# Reading a nanobody's interface with a ferredoxin-type protein

The starting design is a nanobody (VHH) of 123 residues that lies across the strands and neighbouring loops of its target, a 2Fe-2S ferredoxin-type domain-containing protein from saccharomyceta.

Target sequence: MHGHLHKPKPGEELHVTFITKDGGQQTFEVAEGDNILDIAQAHGLDMEGACGGSCACSTCHVIVDPDFYDEIPEPDDDENDMLDLAFGLTETSRLGCQVKMSKELDGIRVALPAMTRNLQLKDFN

Starting design: DVQLVESGGGLVQAGGSLRLSCAASGFTISNFYMYWGRQAPGKGREWVSGIYVSDGSTYYASSVKGRFTISRDNAKNTLYLQMNNLKPEDTALYYCATTVFRYDGVLQFQHYWGQGTQVTVSS

Predicted structure:
Amino acid sequence: MHGHLHKPKPGEELHVTFITKDGGQQTFEVAEGDNILDIAQAHGLDMEGACGGSCACSTCHVIVDPDFYDEIPEPDDDENDMLDLAFGLTETSRLGCQVKMSKELDGIRVALPAMTRNLQLKDFN
Amino acid sequence: DVQLVESGGGLVQAGGSLRLSCAASGFTISNFYMYWGRQAPGKGREWVSGIYVSDGSTYYASSVKGRFTISRDNAKNTLYLQMNNLKPEDTALYYCATTVFRYDGVLQFQHYWGQGTQVTVSS
């Protein structure tokens, strides 16, 4: 079950565009503070989010357009540890649950990876 | 060769209007998400407006919504930005663009943009 999205106030809408392997590019109007995982799931995009956005898995991996990457707060150690497990990791990869929309990110573009691998910290002994 | 050439910028008084054009060659713009961005002095790049591929839906940054209109003419392979009620805060280098992600080979974004056209709004 995905989280609840906020309704953006009129005149304060932010925008995110998702790029998918099938060539789809879809833009959504979203509220400040909504995260990329919740947005994708609410609109039926194929983003798994196996841990429900708790930063304990890598299935919400997105690849962020370099034009926006530095505007996102730096990932913490928990996110970096999970990103290291992501399939198809790139220099601008983030976990979608950790990327919250802000005015600096208006118009952000993210690509959904073609495949994900569900590895969680608990899977290591 | 992919090229995007912006035109229509200039100096205009506050409250005025300008229409920007972006002539595209080397690809068909109706197959791609096209957008306008801008870079104001002392600020980073800002997305302004986009037009979605499948149904032509248009989207606008909140700072320009109601004042700017993006459109395209597929027969001329040209993207437009009609800017009304211009404010000094709209002063920027405006560029049209498309961005794609390559899933084959190296997983990376490819950006295509022109050199931009300067818009200067005096008070």
């Amino acid at each position: 079950m995905h989280g609840h999205l906020h309704k953006p106030k009129p005149g304060e809408e932010l925008h995110v565009t998702f790029i998918t392997k099938d060539g789809g590019q879809q833009t959504f109007e979203v509220a400040e503070g909504d995260n990329i995982l919740d947005i994708a799931q609410a609109h039926g995009l194929d983003m798994e989010g196996a841990c429900g956005g708790s930063c304990a898995c890598s299935t919400c991996h997105v690849i962020v357009d370099p034009d926006f990457y530095d505007e996102i707060p730096e990932p913490d150690d928990d996110e970096n540890d999970m990103l290291d497990l992501a399939f198809g990791l790139t220099e601008t990869s983030r976990l979608g649950c950790q990327v919250k929309m802000s005015k600096e990110l208006d118009g952000i573009r993210v690509a959904l990876p073609a495949m994900t691998r569900n590895l969680q910290l608990k899977d290591f002994n | 060769d992919v090229q995007l050439v912006e035109s229509g910028g200039g100096l205009v008084q506050a409250g005025g209007s300008l229409r920007l054009s972006c002539a595209a060659s080397g690809f068909t713009i109706s197959n791609f998400y096209m957008y306008w961005g801008r870079q104001a002095p002392g600020k980073g790049r800002e997305w302004v407006s986009g037009i979605y591929v499948s149904d032509g839906s248009t989207y606008y940054a909140s700072s320009v919504k109601g004042r700017f209109t993006i459109s395209r003419d597929n027969a001329k392979n040209t993207l437009y930005l009609q800017m009304n009620n211009l404010k000094p805060e709209d002063t920027a280098l405006y560029y049209c663009a498309t961005t794609v992600f390559r899933y084959d080979g190296v997983l990376q974004f490819q950006h295509y943009w022109g050199q931009g056209t300067q818009v200067t709004v005096s008070s």

Numbering is sequential along each chain and follows no antibody scheme. In the binder's CDR3 loop, F101 and F109 rest on a hydrophobic patch formed by target I19, I63 and A111, while Y103 reaches the target backbone nearby. Binder Y35, in CDR1, meets target R109, and CDR2 runs along target Q25 to T27. The framework also takes part, with binder W47 against target H15, and binder R45 and K65 forming salt bridges.

All structures and binding effects described here are computed, not measured.

## Y103H

Q: How does the starting design respond to Y103H in CDR3?

A: This candidate is expected to be a weaker binder. Binder Y103 hydrogen-bonds to the backbone of target I19, K21 and L112 and lies against T20, K21 and A114. With histidine, the complex cannot be modelled reliably. Its shorter side chain may fail to reach those backbone groups. The starting design remains the running best.

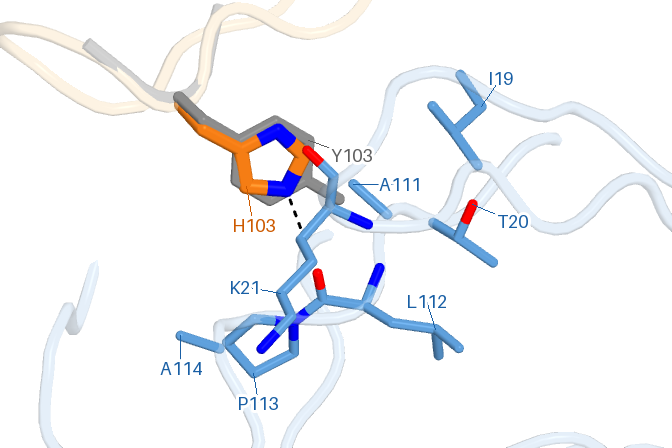
Y103H near target I19, K21 and L112, with the old side chain gray, the new one orange and target residues blue. These views use one predicted model apiece and draw its polar contacts as dashes; the text counts only contacts that most of the models share.

## Y103I

Q: What happens with Y103I, a hydrophobic mutation at the same position?

A: Weaker binding is expected than for the starting design, and no dependable placement emerges. Isoleucine has neither a flat ring nor a hydroxyl, so it probably cannot replace tyrosine at a site lined with polar backbone groups.

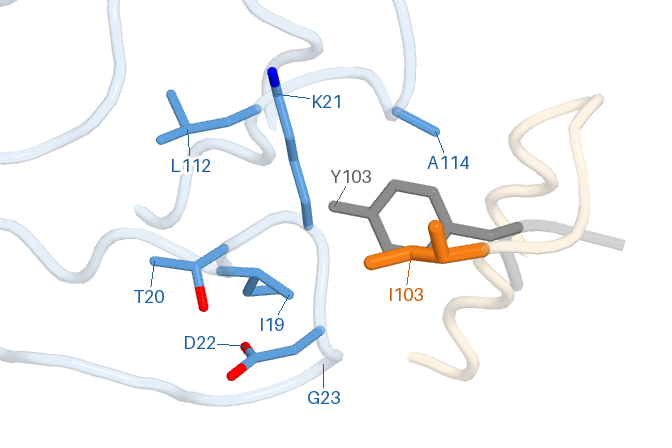
Y103I beside target I19 to G23, L112 and A114.

## T99Q

Q: How does T99Q, near the base of CDR3, compare with the starting design?

A: It is expected to be a weaker binder. Binder T99 sits against target R109, but the glutamine candidate's position is too uncertain to assign contacts. The longer side chain may be hard to accommodate where compact threonine fits.

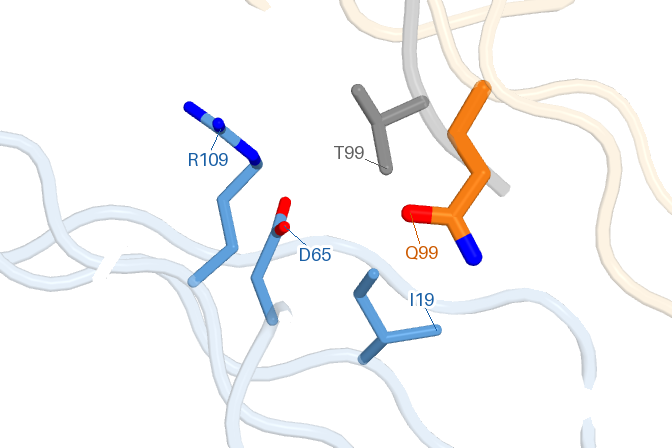
T99Q laid onto the earlier design's pose, with target I19, D65 and R109.

## F101L

Q: What does F101L do in CDR3?

A: The mutation is expected to make a weaker binder. Binder F101 covers target I19, I63 and A111, whereas the leucine candidate has no trustworthy modelled arrangement. Leucine is also hydrophobic, which suggests that the ring's size and shape matter here.

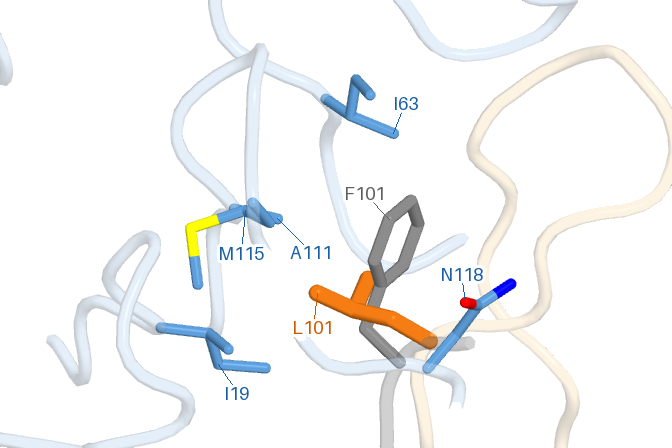
F101L with target I19, I63 and A111.

## Y103A

Q: What follows when Y103A replaces the tyrosine with alanine?

A: The expected result is a weaker binder than the starting design. Its contacts cannot be read with confidence, but a methyl group can neither form tyrosine's hydrogen bonds nor offer much surface to target T20, K21 and A114.

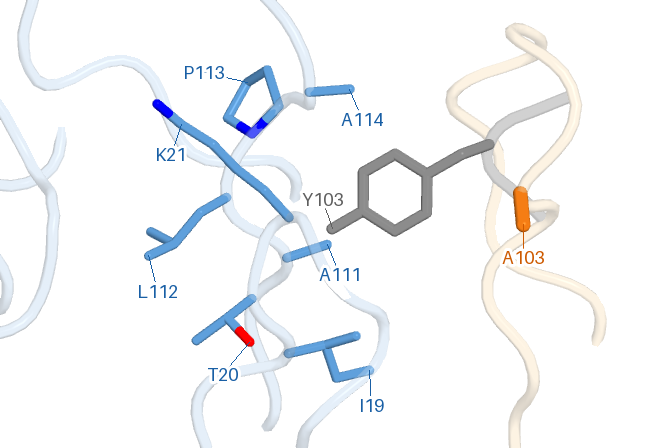
Y103A among target I19, T20, K21, L112 and A114.

## F109L

Q: How does F109L, further along CDR3, fare?

A: This candidate is expected to bind more weakly. Binder F109 nestles among target I19, I63, V64, D65, P66, V110 and A111. Leucine leaves the docking uncertain, perhaps because it fills this broad site less completely.

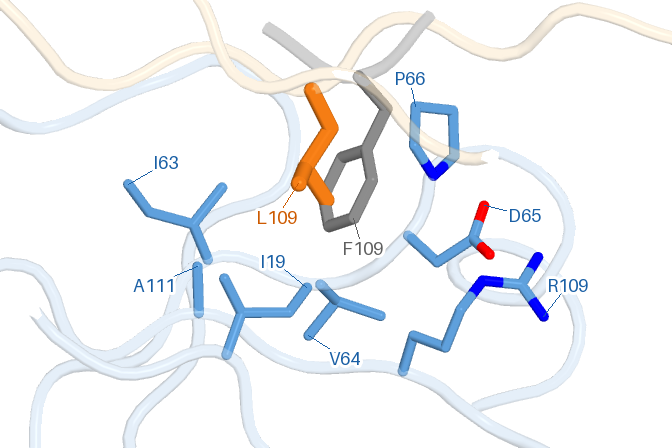
F109L with target I19, I63 to P66 and A111.

## H111L

Q: What is the effect of H111L at the end of CDR3?

A: A weaker binder is expected, so the starting design is still the running best. Binder H111 hydrogen-bonds to target D65 and also contacts D67. The leucine candidate cannot be placed reliably, and its nonpolar side chain is plausibly a poor partner for these acidic residues.

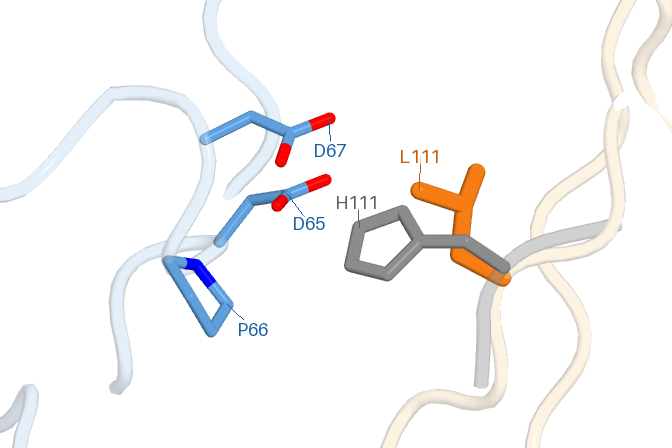
H111L laid onto the earlier design's pose, beside target D65, P66 and D67.

## Y52H

Q: How does Y52H in CDR2 affect binding?

A: It is expected to give a stronger binder, which becomes the running best. Binder Y52 contacts target Q25 and Q26 and hydrogen-bonds to the Q25 backbone. H52 instead lies against Q26 and T27 and bonds to the T27 backbone. The smaller polar ring may suit this strand better, enough to outweigh binder S62 losing its hydrogen bond to the target G11 backbone and its contact with E12.

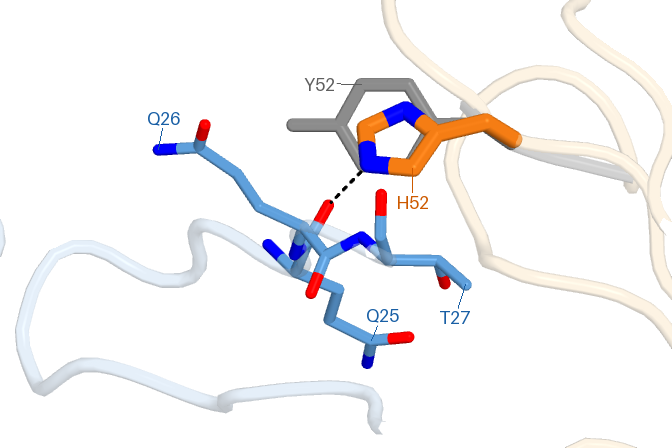
Y52H alongside target Q25, Q26 and T27.

## Y35S

Q: With Y52H carried forward, what does Y35S do in CDR1?

A: The candidate is expected to be a far weaker binder than the running best. Binder Y35 leans against target R109 and hydrogen-bonds to it, while serine yields no credible model of the complex. Serine retains a hydroxyl but is probably too short to support the arginine.

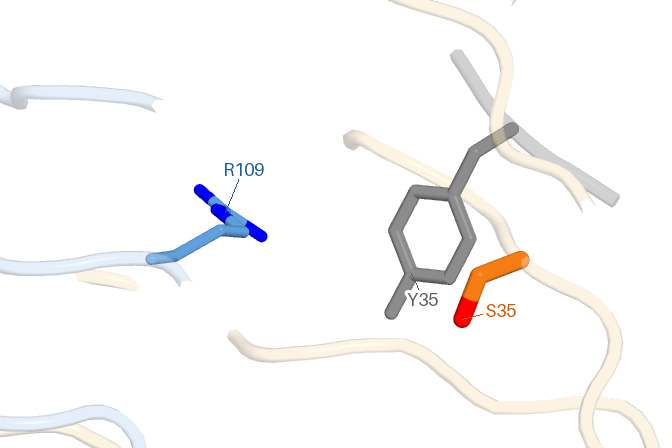
Y35S opposite target R109.

## F101Y

Q: How does the Y52H design respond to F101Y?

A: Much weaker binding is expected. Binder F101 meets the nonpolar side chains of target I19, I63 and A111, and with tyrosine the binding geometry becomes uncertain. The added hydroxyl may crowd the patch or be costly to bury. Together with F101L, this suggests a preference for a nonpolar aromatic ring.

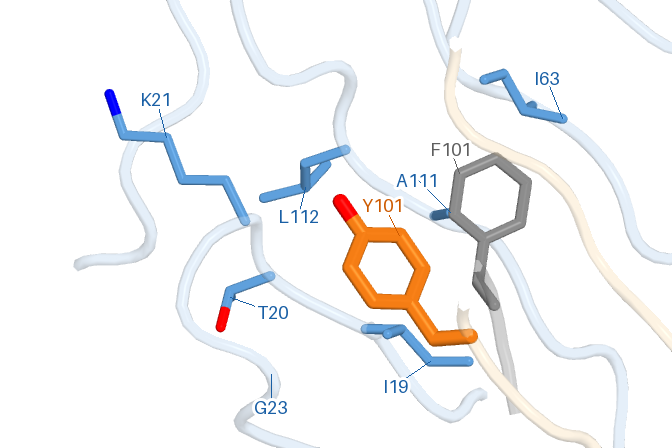
F101Y near target I19, K21, I63 and A111.

## Y103D

Q: What happens when Y103D adds an acidic side chain to the Y52H design?

A: This candidate is expected to be a far weaker binder. In the running best, binder Y103 bonds to the backbone of target I19 and L112 and touches T20, K21 and L112 to A114. No reliable contacts can be assigned to aspartate, which is short and may be repelled by backbone carbonyls. Like histidine, isoleucine and alanine, it lacks tyrosine's combination of reach, ring and hydrogen-bond donor.

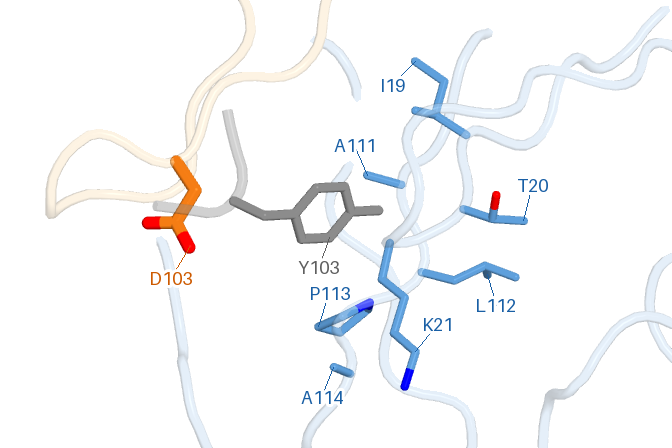
Y103D with target I19 to K21 and A111 to A114.

## L107P

Q: What comes of adding L107P in CDR3?

A: A stronger binder is expected, making Y52H+L107P the running best. Binder L107 contacts target G88, whereas P107 only grazes T90, and binder H52 no longer rests against target T27. These contacts do not explain the gain. Proline restricts backbone motion, so it may help hold CDR3 in a suitable shape.

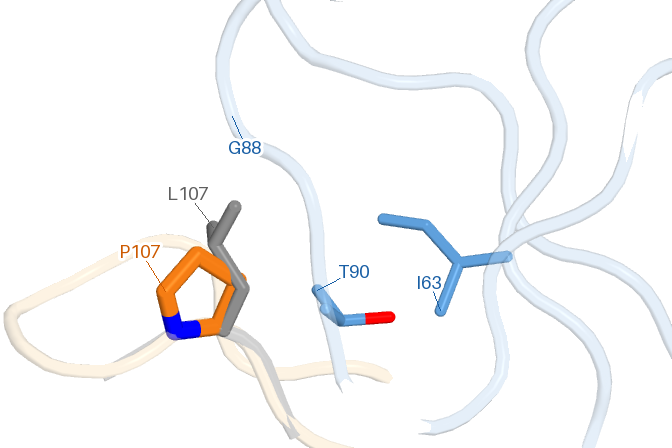
L107P near target I63, G88 and T90.

## V100M

Q: How does V100M in CDR3 compare with Y52H+L107P?

A: It is expected to be a weaker binder, and valine stays. Binder V100 just brushes target Q25, and methionine finds no consistent partner. Meanwhile, binder Y103 loses its hydrogen bonds to the backbone of target I19 and K21. Replacing a branched residue with a longer, flexible one may therefore shift the loop.

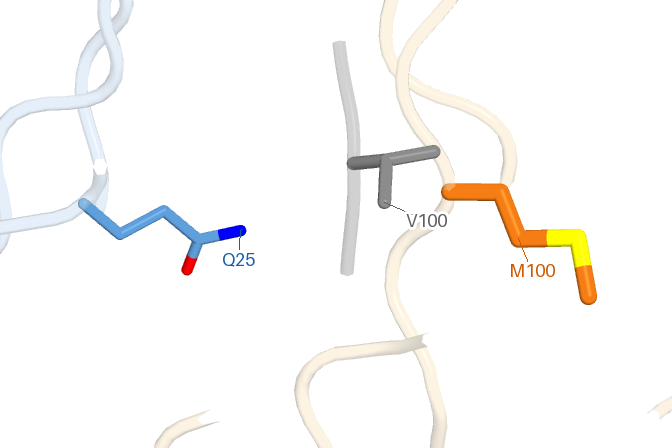
V100M near target Q25.

## V53G

Q: What does V53G in CDR2 do to the running best?

A: The candidate is expected to be a stronger binder, so Y52H+V53G+L107P is carried forward. Neither valine nor glycine makes lasting contact with the target. Next door, binder H52 regains contact with target T27 and gains a hydrogen bond to it, giving up a bond to the Q25 backbone present in the Y52H+L107P model. Glycine's backbone freedom may let the histidine settle more favorably.

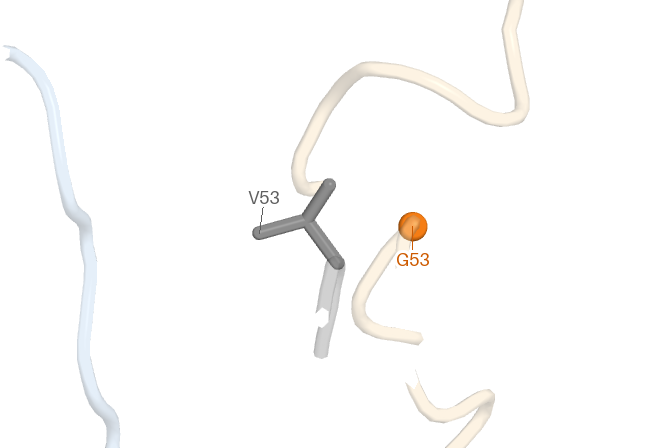
V53G, with no target residue close enough to be drawn.

## Y35M

Q: How does Y35M fare when added to Y52H+V53G+L107P?

A: Binding is expected to be weaker, and the mutation is not kept. In these models, both tyrosine and methionine lie against target R109. Binder Y33 gains contact with target T17, and binder H111 with target P66 and D67, while binder Y59 loses target E29. These mixed shifts offer no clear explanation. Taken with Y35S, the outcome suggests that a broad aromatic face suits the arginine better than a small or flexible side chain.

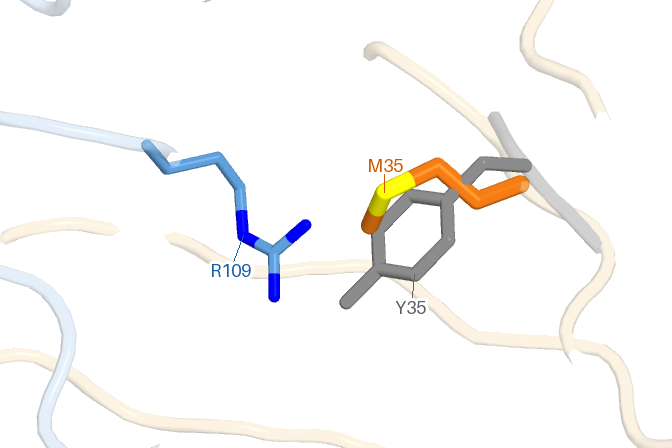
Y35M beside target R109.

## F109Y

Q: What is the effect of F109Y on the same running best?

A: It is expected to make a far weaker binder, so phenylalanine stays. Binder Y109 forms new hydrogen bonds to the backbone of target I63, D65 and A111 and still lies along I63 to P66. However, it loses phenylalanine's close fit against I19, R109, V110 and A111. Elsewhere, binder H111 gains contact with target P66, but binder Y59 loses target E29 and the binder T99 backbone loses its bond to target Q25. The new hydrogen bonds apparently cannot pay for a buried hydroxyl and poorer packing.

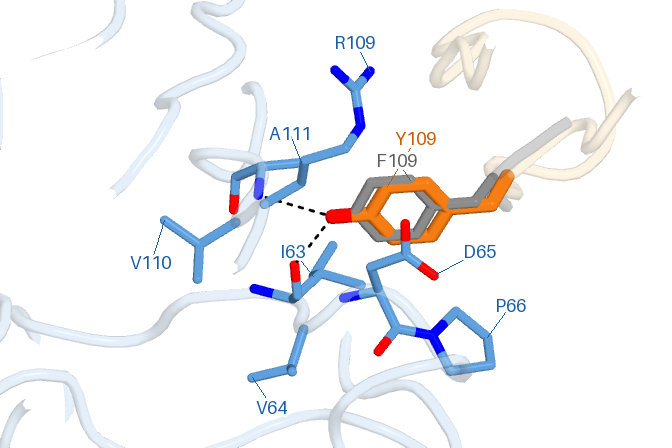
F109Y between target I63 to P66 and R109 to A111.

## The overall best design

The best design is Y52H+V53G+L107P. It is expected to be a far stronger binder than the starting design, and its interface is predicted with confidence.

Final sequence: DVQLVESGGGLVQAGGSLRLSCAASGFTISNFYMYWGRQAPGKGREWVSGIHGSDGSTYYASSVKGRFTISRDNAKNTLYLQMNNLKPEDTALYYCATTVFRYDGVPQFQHYWGQGTQVTVSS

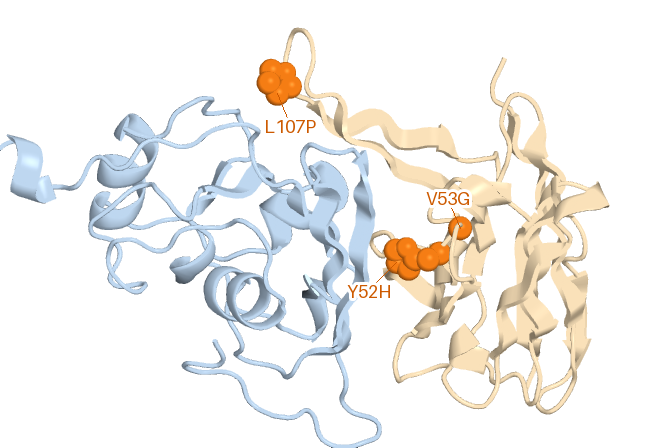
The whole final complex, with the target pale blue, the binder pale orange and the side chains that differ from the start as orange spheres.

## What this target wants from a binder

The predictions favor an aromatic core in CDR3. Binder F101 and F109 cover the hydrophobic patch around target I19, I63 and A111, while binder Y103 bonds to the backbone of target I19, K21 and L112. Around that core, they favor binder Y35 and a compact T99 against target R109, and a polar H111 beside target D65. Binder R45, W47, Y59 and K65 also contact the target in the final model, though no candidate varies them.

The predicted gains lie outside the core: a small polar ring at binder position 52 along target Q25 to T27, glycine at 53 and proline at 107, the last two probably acting through loop shape. The predictions argue against shrinking the aromatics at binder positions 35, 101, 103 and 109, adding a hydroxyl to F101 or F109, lengthening T99 or V100, and placing leucine at 111.